Replacements in a minibinder against an Escherichia coli proline dehydrogenase family protein

Target sequence: PGPRPSISIKLSALHPRYEVAQRERVLSELFANVLELAVRARKLNVGITIDAEEADRLELSLELYEKLMRDPAIAGWGEFGLDIQAYSKRCLPVLVWLTLLGRELGARIPLRLVKG

Starting binder: MSKDEKIDEKELVKAALEILKSLKKDGEVERYLGKGLILRIYREDPDDPDSPLIKILHLVKEDEDDEDAPSIVVEAEKSDLESFFQKNYKELNQ

Computed backbone of the complex, before any changes:
């Protein structure tokens, strides 16, 4: 089949305090918001991609991504992915980290390397 | 960012560049990276010479005979992958 439709999600648009100092709230409140969207997108057969984050929020976004990938509603779906800035110094380590995560979970991880 | 088990980033980048240099329009190339991981790069549609060239990085568990679930599916054009891996190769060898 041809390319699958997908939508991009910008995490900062889904939570007014998406920042590292608010980690616990992000991992509970933003998690719930994204999970609800992902469940709906899965029913509609539309993939989701978490938009690329700047360096100071990258680790938090990856924590959130992992928590979502471990949720039963997302597990095994294979169309919940993320964008990574290709020119970021963190891109290669993130690629490696995602590879190991996918292996642990037996999961397909869509990844886009984006220019900007 | 790293898991306890580490992948040799330098070897990954070197293998990817070698594959991209040798990749033909209708080809697929694989390289075993050890630890049950395979780097695989190929065209999305090998039977359509006019189709866009899509590079997919598959890292697959070595011991799963019937498993076809890649660890990572990367979408990027060949030139973007080359630029990415060339930059990282240079940085890792400084």
């Amino acid at each position: 089949p041809g390319p699958r439709p997908s939508i991009s999600i910008k995490l900062s648009a889904l939570h007014p305090r998406y920042e590292v100092a608010q980690r616990e709230r992000v991992l509970s409140e933003l998690f719930a918001n994204v999970l609800e969207l992902a469940v709906r997108a899965r029913k509609l057969n539309v993939g989701i991609t978490i938009d690329a984050e700047e360096a100071d929020r990258l680790e938090l976004s990856l924590e959130l991504y992992e928590k979502l990938m471990r949720d039963p509603a997302i597990a095994g779906w294979g169309e919940f992915g993320l964008d990574i800035q290709a020119y970021s110094k963190r891109c290669l380590p993130v690629l490696v980290w995602l590879t190991l995560l996918g292996r642990e979970l037996g999961a397909r991880i869509p990844l886009r390397l984006v220019k900007g | 960012m790293s898991k306890d088990e580490k992948i040799d980033e330098k070897e990954l980048v070197k293998a990817a560049l070698e594959i991209l240099k040798s990749l033909k329009k209708d080809g697929e190339v694989e390289r075993y990276l050890g630890k049950g991981l395979i780097l695989r790069i190929y065209r999305e549609d090998p039977d359509d010479p006019d189709s866009p060239l899509i590079k997919i990085l598959h890292l697959v568990k070595e011991d799963e005979d019937d498993e076809d679930a890649p660890s990572i599916v990367v979408e990027a054009e060949k030139s973007d992958l080359e630029s990415f891996f060339q930059k990282n190769y240079k940085e890792l060898n400084q």

Nothing here is tested at the bench: all structures and effects on binding are a model's predictions.

1. What does V60W + D80V do to the starting binder? The pair is computed to be favorable and becomes the parent, the best design so far, on which the next round builds. V60, in the binder's third strand, has no steady target contact, whereas W60 covers T99, L100 and R103 on a target helix. In the binder's second helix, V80 still rests against target K115 but gives up the aspartate's salt bridge. Binder E75 and A76 also gain contacts with target L113. Added nonpolar contact may outweigh the lost charge pair, though neither replacement is tried alone.

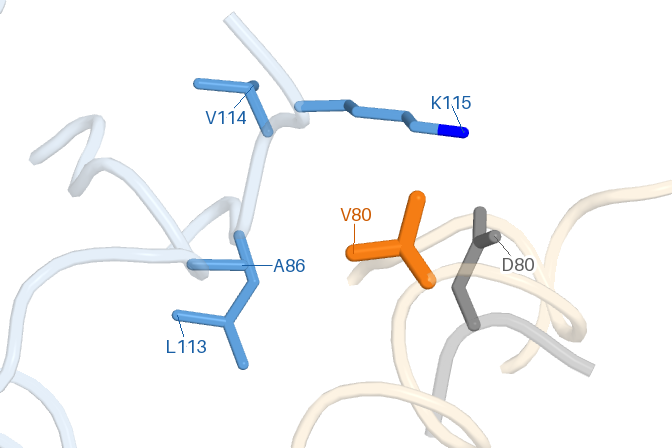
D80V beside target A86, L113, V114 and K115, with the old side chain gray, the new one orange and target residues blue. Dashes in these pictures mark polar contacts in a single prediction; the discussion ignores those that don't recur across predictions.

2. How does E75P compare with this parent? It scores far below and is dropped. E75, in the binder's fourth strand, makes backbone hydrogen bonds with target L111 and L113 and a salt bridge with R112. The proline variant cannot be placed on the target with confidence. Proline has neither a backbone NH nor a charge, so it probably disrupts the pairing of the two strands as well as removing the salt bridge.

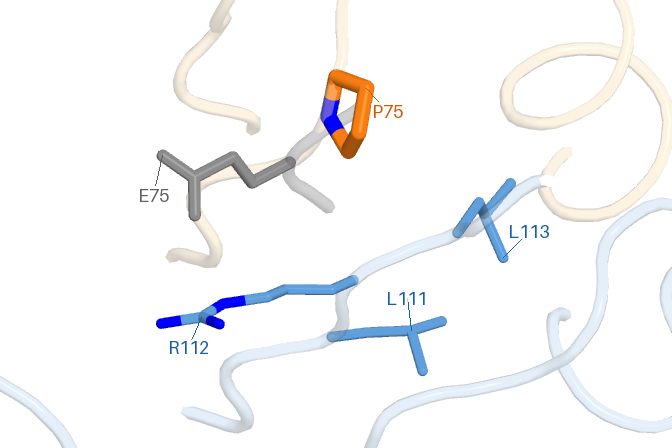
E75P laid onto the earlier design's pose, near target L111, R112 and L113.

3. What follows from V13A + S71Y? Predicted binding is much weaker, and the parent stays. In the binder's first helix, A13 loses the valine's contact with target L92. On the fourth strand, Y71 keeps the backbone bond to target I109 and the contact with G102, and also reaches R103. Reduced cover for L92 or an awkwardly large ring could be responsible; this round cannot separate them.

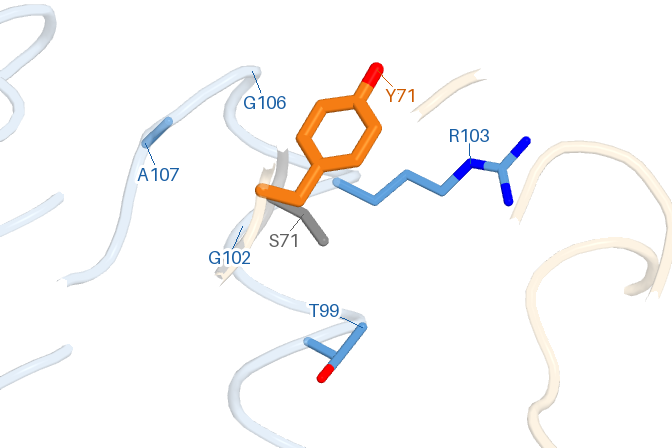
S71Y among target T99, G102, R103, G106 and A107.

4. What is the effect of E62Q + F84Y? The pair is computed to be strongly unfavorable and is set aside. Neutral Q62, in a binder loop, loses the glutamate's salt bridge with target R103. Y84, in the second helix, retains the contacts with target C91, L92 and L113 and adds A86. It also brings a hydroxyl into a largely nonpolar patch, which may be costly without a hydrogen-bond partner. Either replacement could contribute.

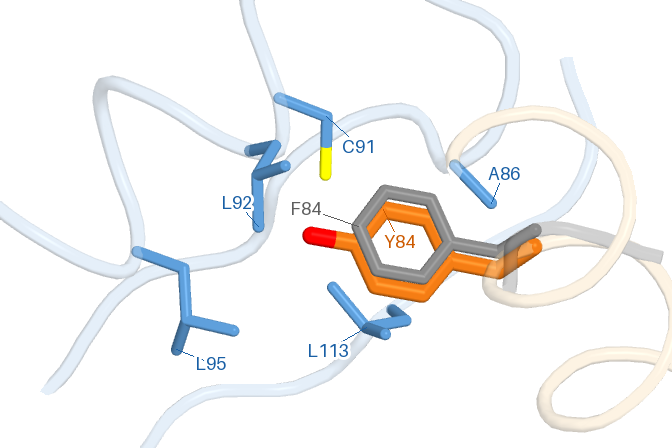
F84Y with target A86, C91, L92, L95 and L113.

5. Does V73I + L81F change anything? The design scores about level with the parent, which is kept. Binder I73 lies against target R108 and makes the same backbone bonds to I109 and L111 as valine, consistent with both branched residues suiting a strand. F81, in the second helix, turns a glancing contact with target L113 into a firmer one, without evident net benefit.

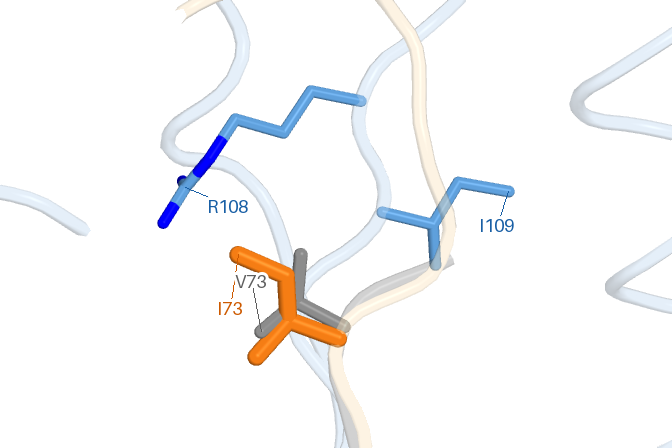
V73I next to target R108 and I109.

6. How does H58F fare? It is predicted to bind more tightly and becomes the parent. H58, in the binder's third strand, rests on target T99; F58 touches both T99 and L95. Binder F84 also gains a contact with target A86. The gain belongs to this single replacement, and the likely reason is that a nonpolar ring suits this face of the target helix better than polar histidine does.

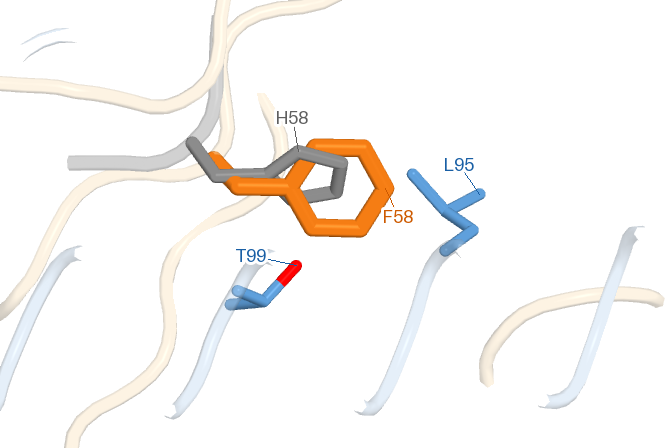
H58F beside target L95 and T99.

7. Where does V13A + F84E leave the design? The predicted effect is strongly negative, so the parent is unchanged. Binder A13 only grazes target L92. E84 keeps target A86 and C91 but loses L92 and L113, and nearby binder residues lose contacts with target V96, L100 and L113. Replacing a ring with a carboxylate among leucines is a plausible cause. However, V13A also appears in round 3's large drop and may share responsibility.

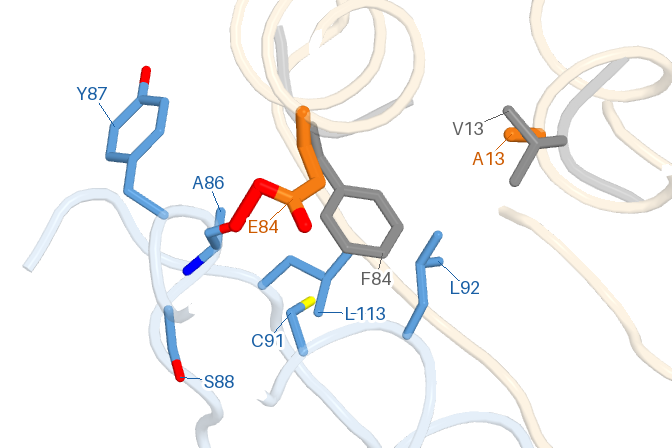
F84E + V13A with target A86, Y87, C91, L92 and L113.

8. What happens with L12H + L37A? Predicted binding is essentially unchanged, and the pair is not adopted. L12, in the binder's first helix, only brushes target L92 and V96, while L37, in its second strand, just reaches T99. Neither new residue holds a steady target contact. These leucines appear to contribute little directly to the interface.

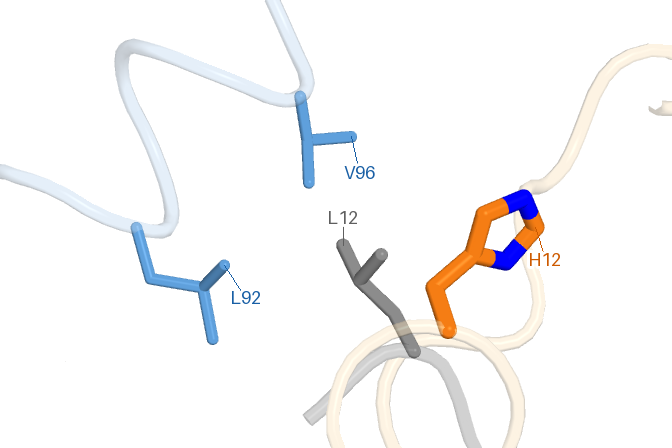
L12H near target L92 and V96.

9. What does E5K + I7F bring? It is computed to be roughly neutral, leaving the parent in place. Both positions lie in the binder's opening loop. E5 skims target L100 and R103, and K5 only L100, so the charge reversal occurs at the fringe. F7 keeps the isoleucine's contacts with target V96 and T99 but loses L100, and binder V13 slips off target L92. Position 7 seems able to accept another large nonpolar residue.

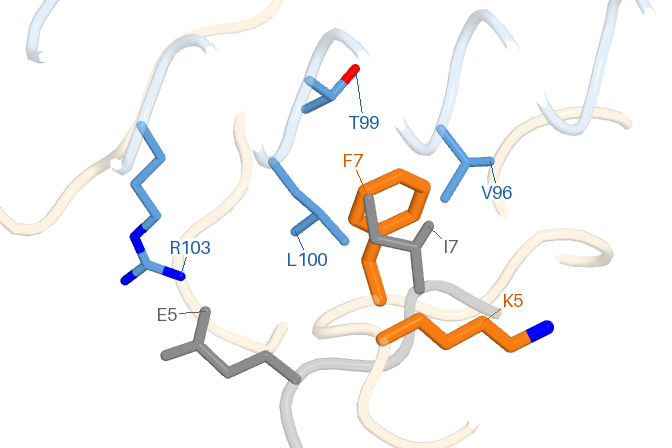
I7F + E5K alongside target V96, T99, L100 and R103.

10. Does S71N make a difference? It scores about the same as the parent and is not carried forward. Serine and asparagine both make the backbone hydrogen bond from the binder's fourth strand to target I109. That bond uses no side-chain atoms, which may explain why exchanging these small polar residues matters little.

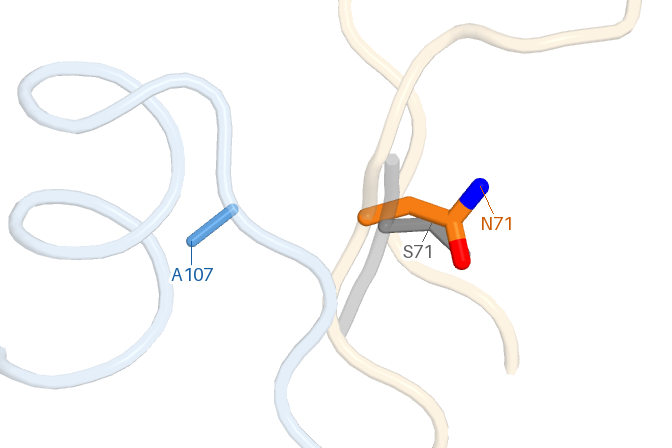
S71N beside target A107.

11. How does the binder respond to I7Q + N88W? It is predicted to bind much more weakly, and the pair is discarded. Binder Q7 loses the isoleucine's hold on target V96, T99 and L100. W88, in the second helix, touches target L92 just as asparagine does. Binder E9, V13 and W60 also lose contacts along the target helix, although new contacts form elsewhere. Together with round 9, this suggests that position 7 needs a nonpolar side chain, but the bulky tryptophan may also interfere.

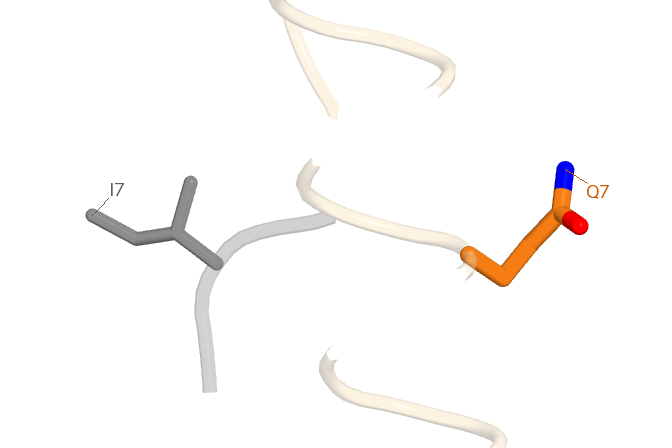
I7Q with the old binder laid onto the new pose, where no target residue is close enough to be drawn.

12. What comes of S71V + I72L? The predicted effect is positive, and this design becomes the parent. On the binder's fourth strand, V71 keeps the backbone bond to target I109, adds one to A107 and rests against R108. L72 retains target L98, T99 and I109 and also reaches L95 and L111. Target L95 gains contact with binder F84 while losing F58. Valine may steady the strand while leucine better fills the groove between the target's helix and strand, but their separate shares are unknown.

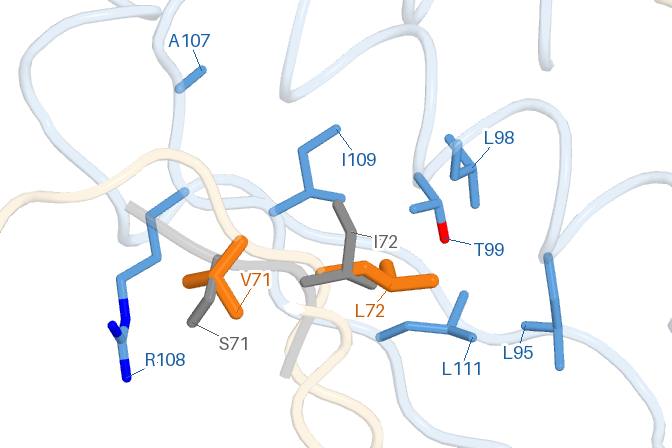
I72L + S71V among target L95, L98, T99, A107, R108, I109 and L111.

13. What does S83E do? Predicted binding stays about the same, so the parent stands. S83, in the binder's second helix, has no steady target contact. E83 forms a salt bridge with target K115, while binder V80 loses its contact with that lysine. The exchange may simply balance out, and charge pairs exposed to water often add little.

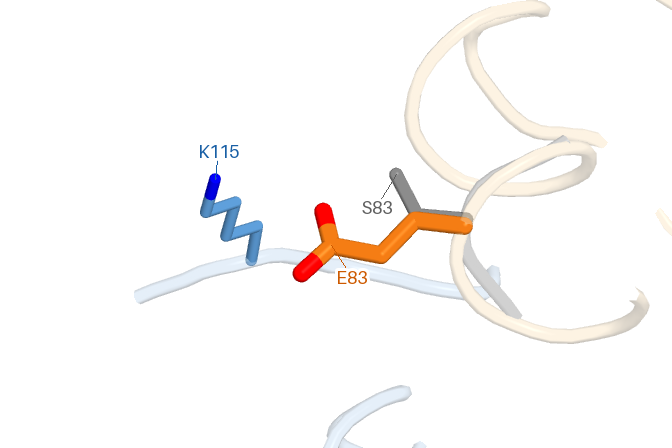
S83E near target K115.

14. How does A76P + L92I turn out? It scores far below the parent and is left behind. P76, on the binder's fourth strand, touches target L113 as alanine does. Binder residue 92, in the second helix, only grazes the target's own L92 before and after. The contacts do not explain the drop. Proline might strain the strand, but its effect is not isolated.

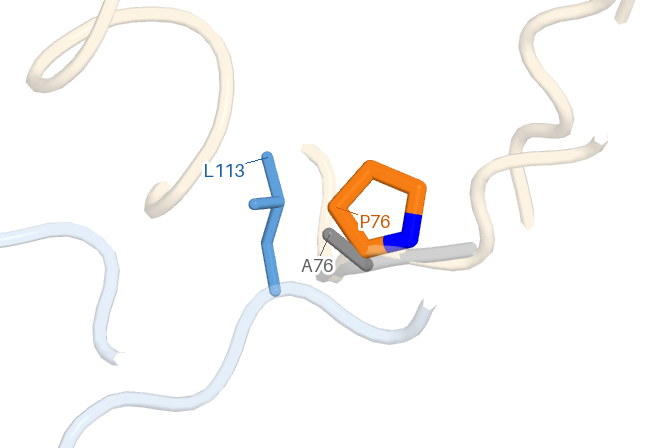
A76P beside target L113.

15. What about A76V? This replacement is computed to be unfavorable and is not kept. Binder V76 still meets target L113, but binder V80 loses its contact with that leucine. The larger side chain may crowd its neighbor away. A preference for small alanine here would also fit round 14.

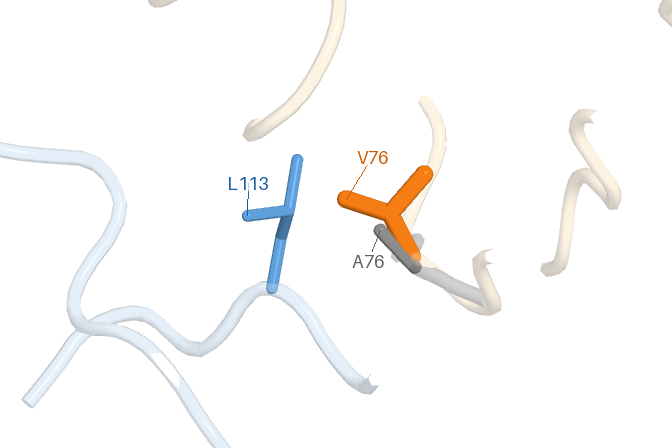
A76V beside target L113.

16. What results from P70Q + L72R? Predicted binding is far weaker, and the parent is retained. P70, in the binder loop before the fourth strand, sits against target G106 and A107; Q70 merely brushes A107 and R108. Binder R72 hydrogen-bonds to target T99 and the backbone of L95, but loses L111. Those bonds probably cannot repay the cost of placing a charge in a nonpolar groove, though losing the proline may matter too.

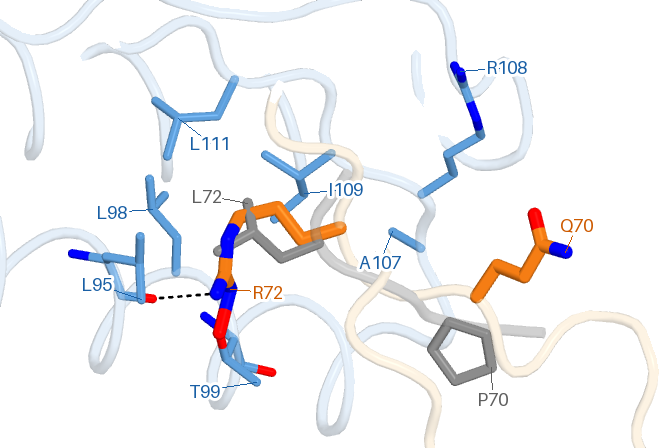
L72R + P70Q with target L95, L98, T99, A107, R108, I109 and L111.

17. How does L12M + V74A compare? The predicted effect is about neutral, and neither replacement is adopted. On the binder's fourth strand, A74 keeps target L111 but loses L113, as does binder V80. In the first helix, M12 reaches target L95, where leucine only skims L92. Binder F58 also regains L95. Gains on the target's helix may offset losses on its strand.

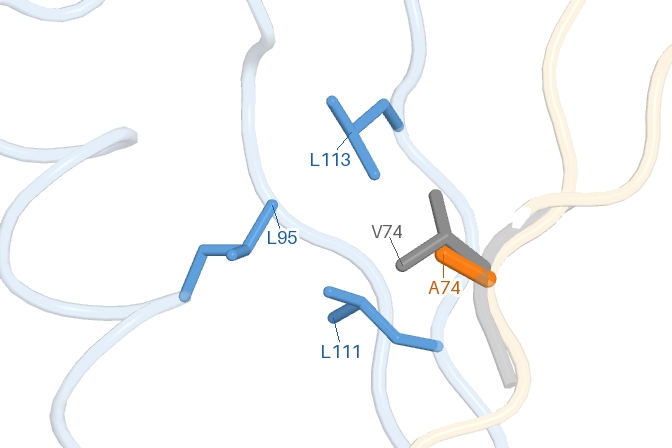
V74A near target L95, L111 and L113.

18. Does S51K alter the picture? It scores about even with the parent, which remains. Neither serine nor lysine in this binder loop has a steady target contact, so the added charge presumably has no partner to attract or repel.

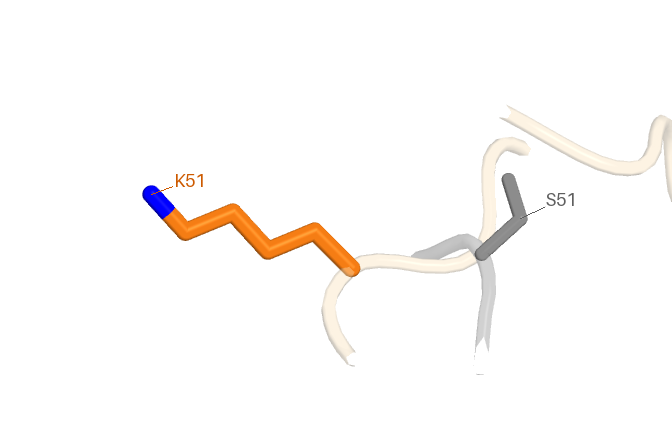
S51K with the old binder laid onto the new pose, and no target residue near enough to be drawn.

19. What is the outcome of W60Q + V74M? Predicted binding is little changed, so the parent is kept. Binder Q60 trades the tryptophan's cover of target T99, L100 and R103 for a hydrogen bond to R103, and binder E62 loses its salt bridge there. M74 keeps target L111 and L113 and extends to L95, while binder K35, L37 and F58 gain contacts on the target helix. These gains may compensate; at least with M74 present, neither W60 nor the E62 salt bridge appears indispensable.

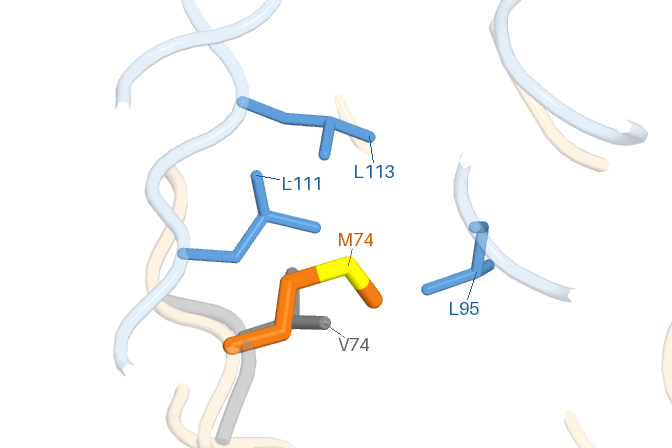
V74M among target L95, L111 and L113.

The best design overall comes from round 12 and carries H58F + V60W + S71V + I72L + D80V. It scores far above the starting binder, and its interface is predicted with confidence.

Final binder: MSKDEKIDEKELVKAALEILKSLKKDGEVERYLGKGLILRIYREDPDDPDSPLIKILFLWKEDEDDEDAPVLVVEAEKSVLESFFQKNYKELNQ

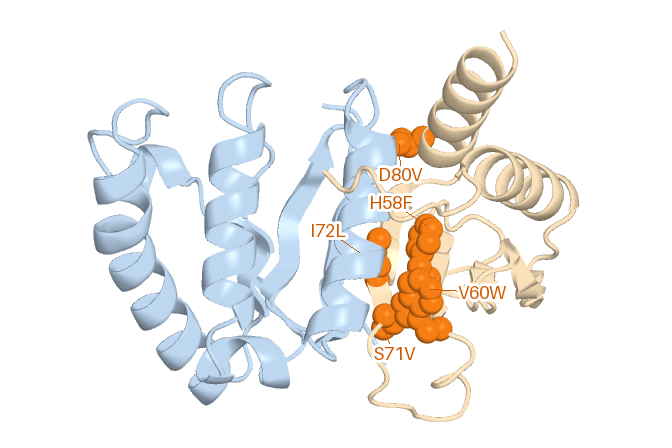
The whole final complex, with the target pale blue, the binder pale orange and side chains that differ from the start as orange spheres.

What does this target want from a binder? The predictions favor a strand paired with target A107 to L113 through the backbones of binder residues 71, 73 and 75. Valine at 71 with leucine at 72 suits this strand, with the leucine filling the groove lined by target L95, L98, T99, I109 and L111. Positions 73 and 74 appear to tolerate other nonpolar residues, while 76 is best left as alanine.

Around the strand, the predictions favor nonpolar cover for the target helix: phenylalanine at binder position 58 against T99, a large nonpolar residue at 7 over V96, and phenylalanine at 84 between L92 and L113. Binder V13 is worth keeping, and W60 with V80 is favored as a pair. Salt bridges to target K115 appear optional.

The clearest things to avoid are proline at binder position 75 and valine at 76. Proline at 76, tyrosine at 71, alanine at 13 and polar or charged groups at 7, 72 or 84 are also suspect, although each is seen only alongside another replacement.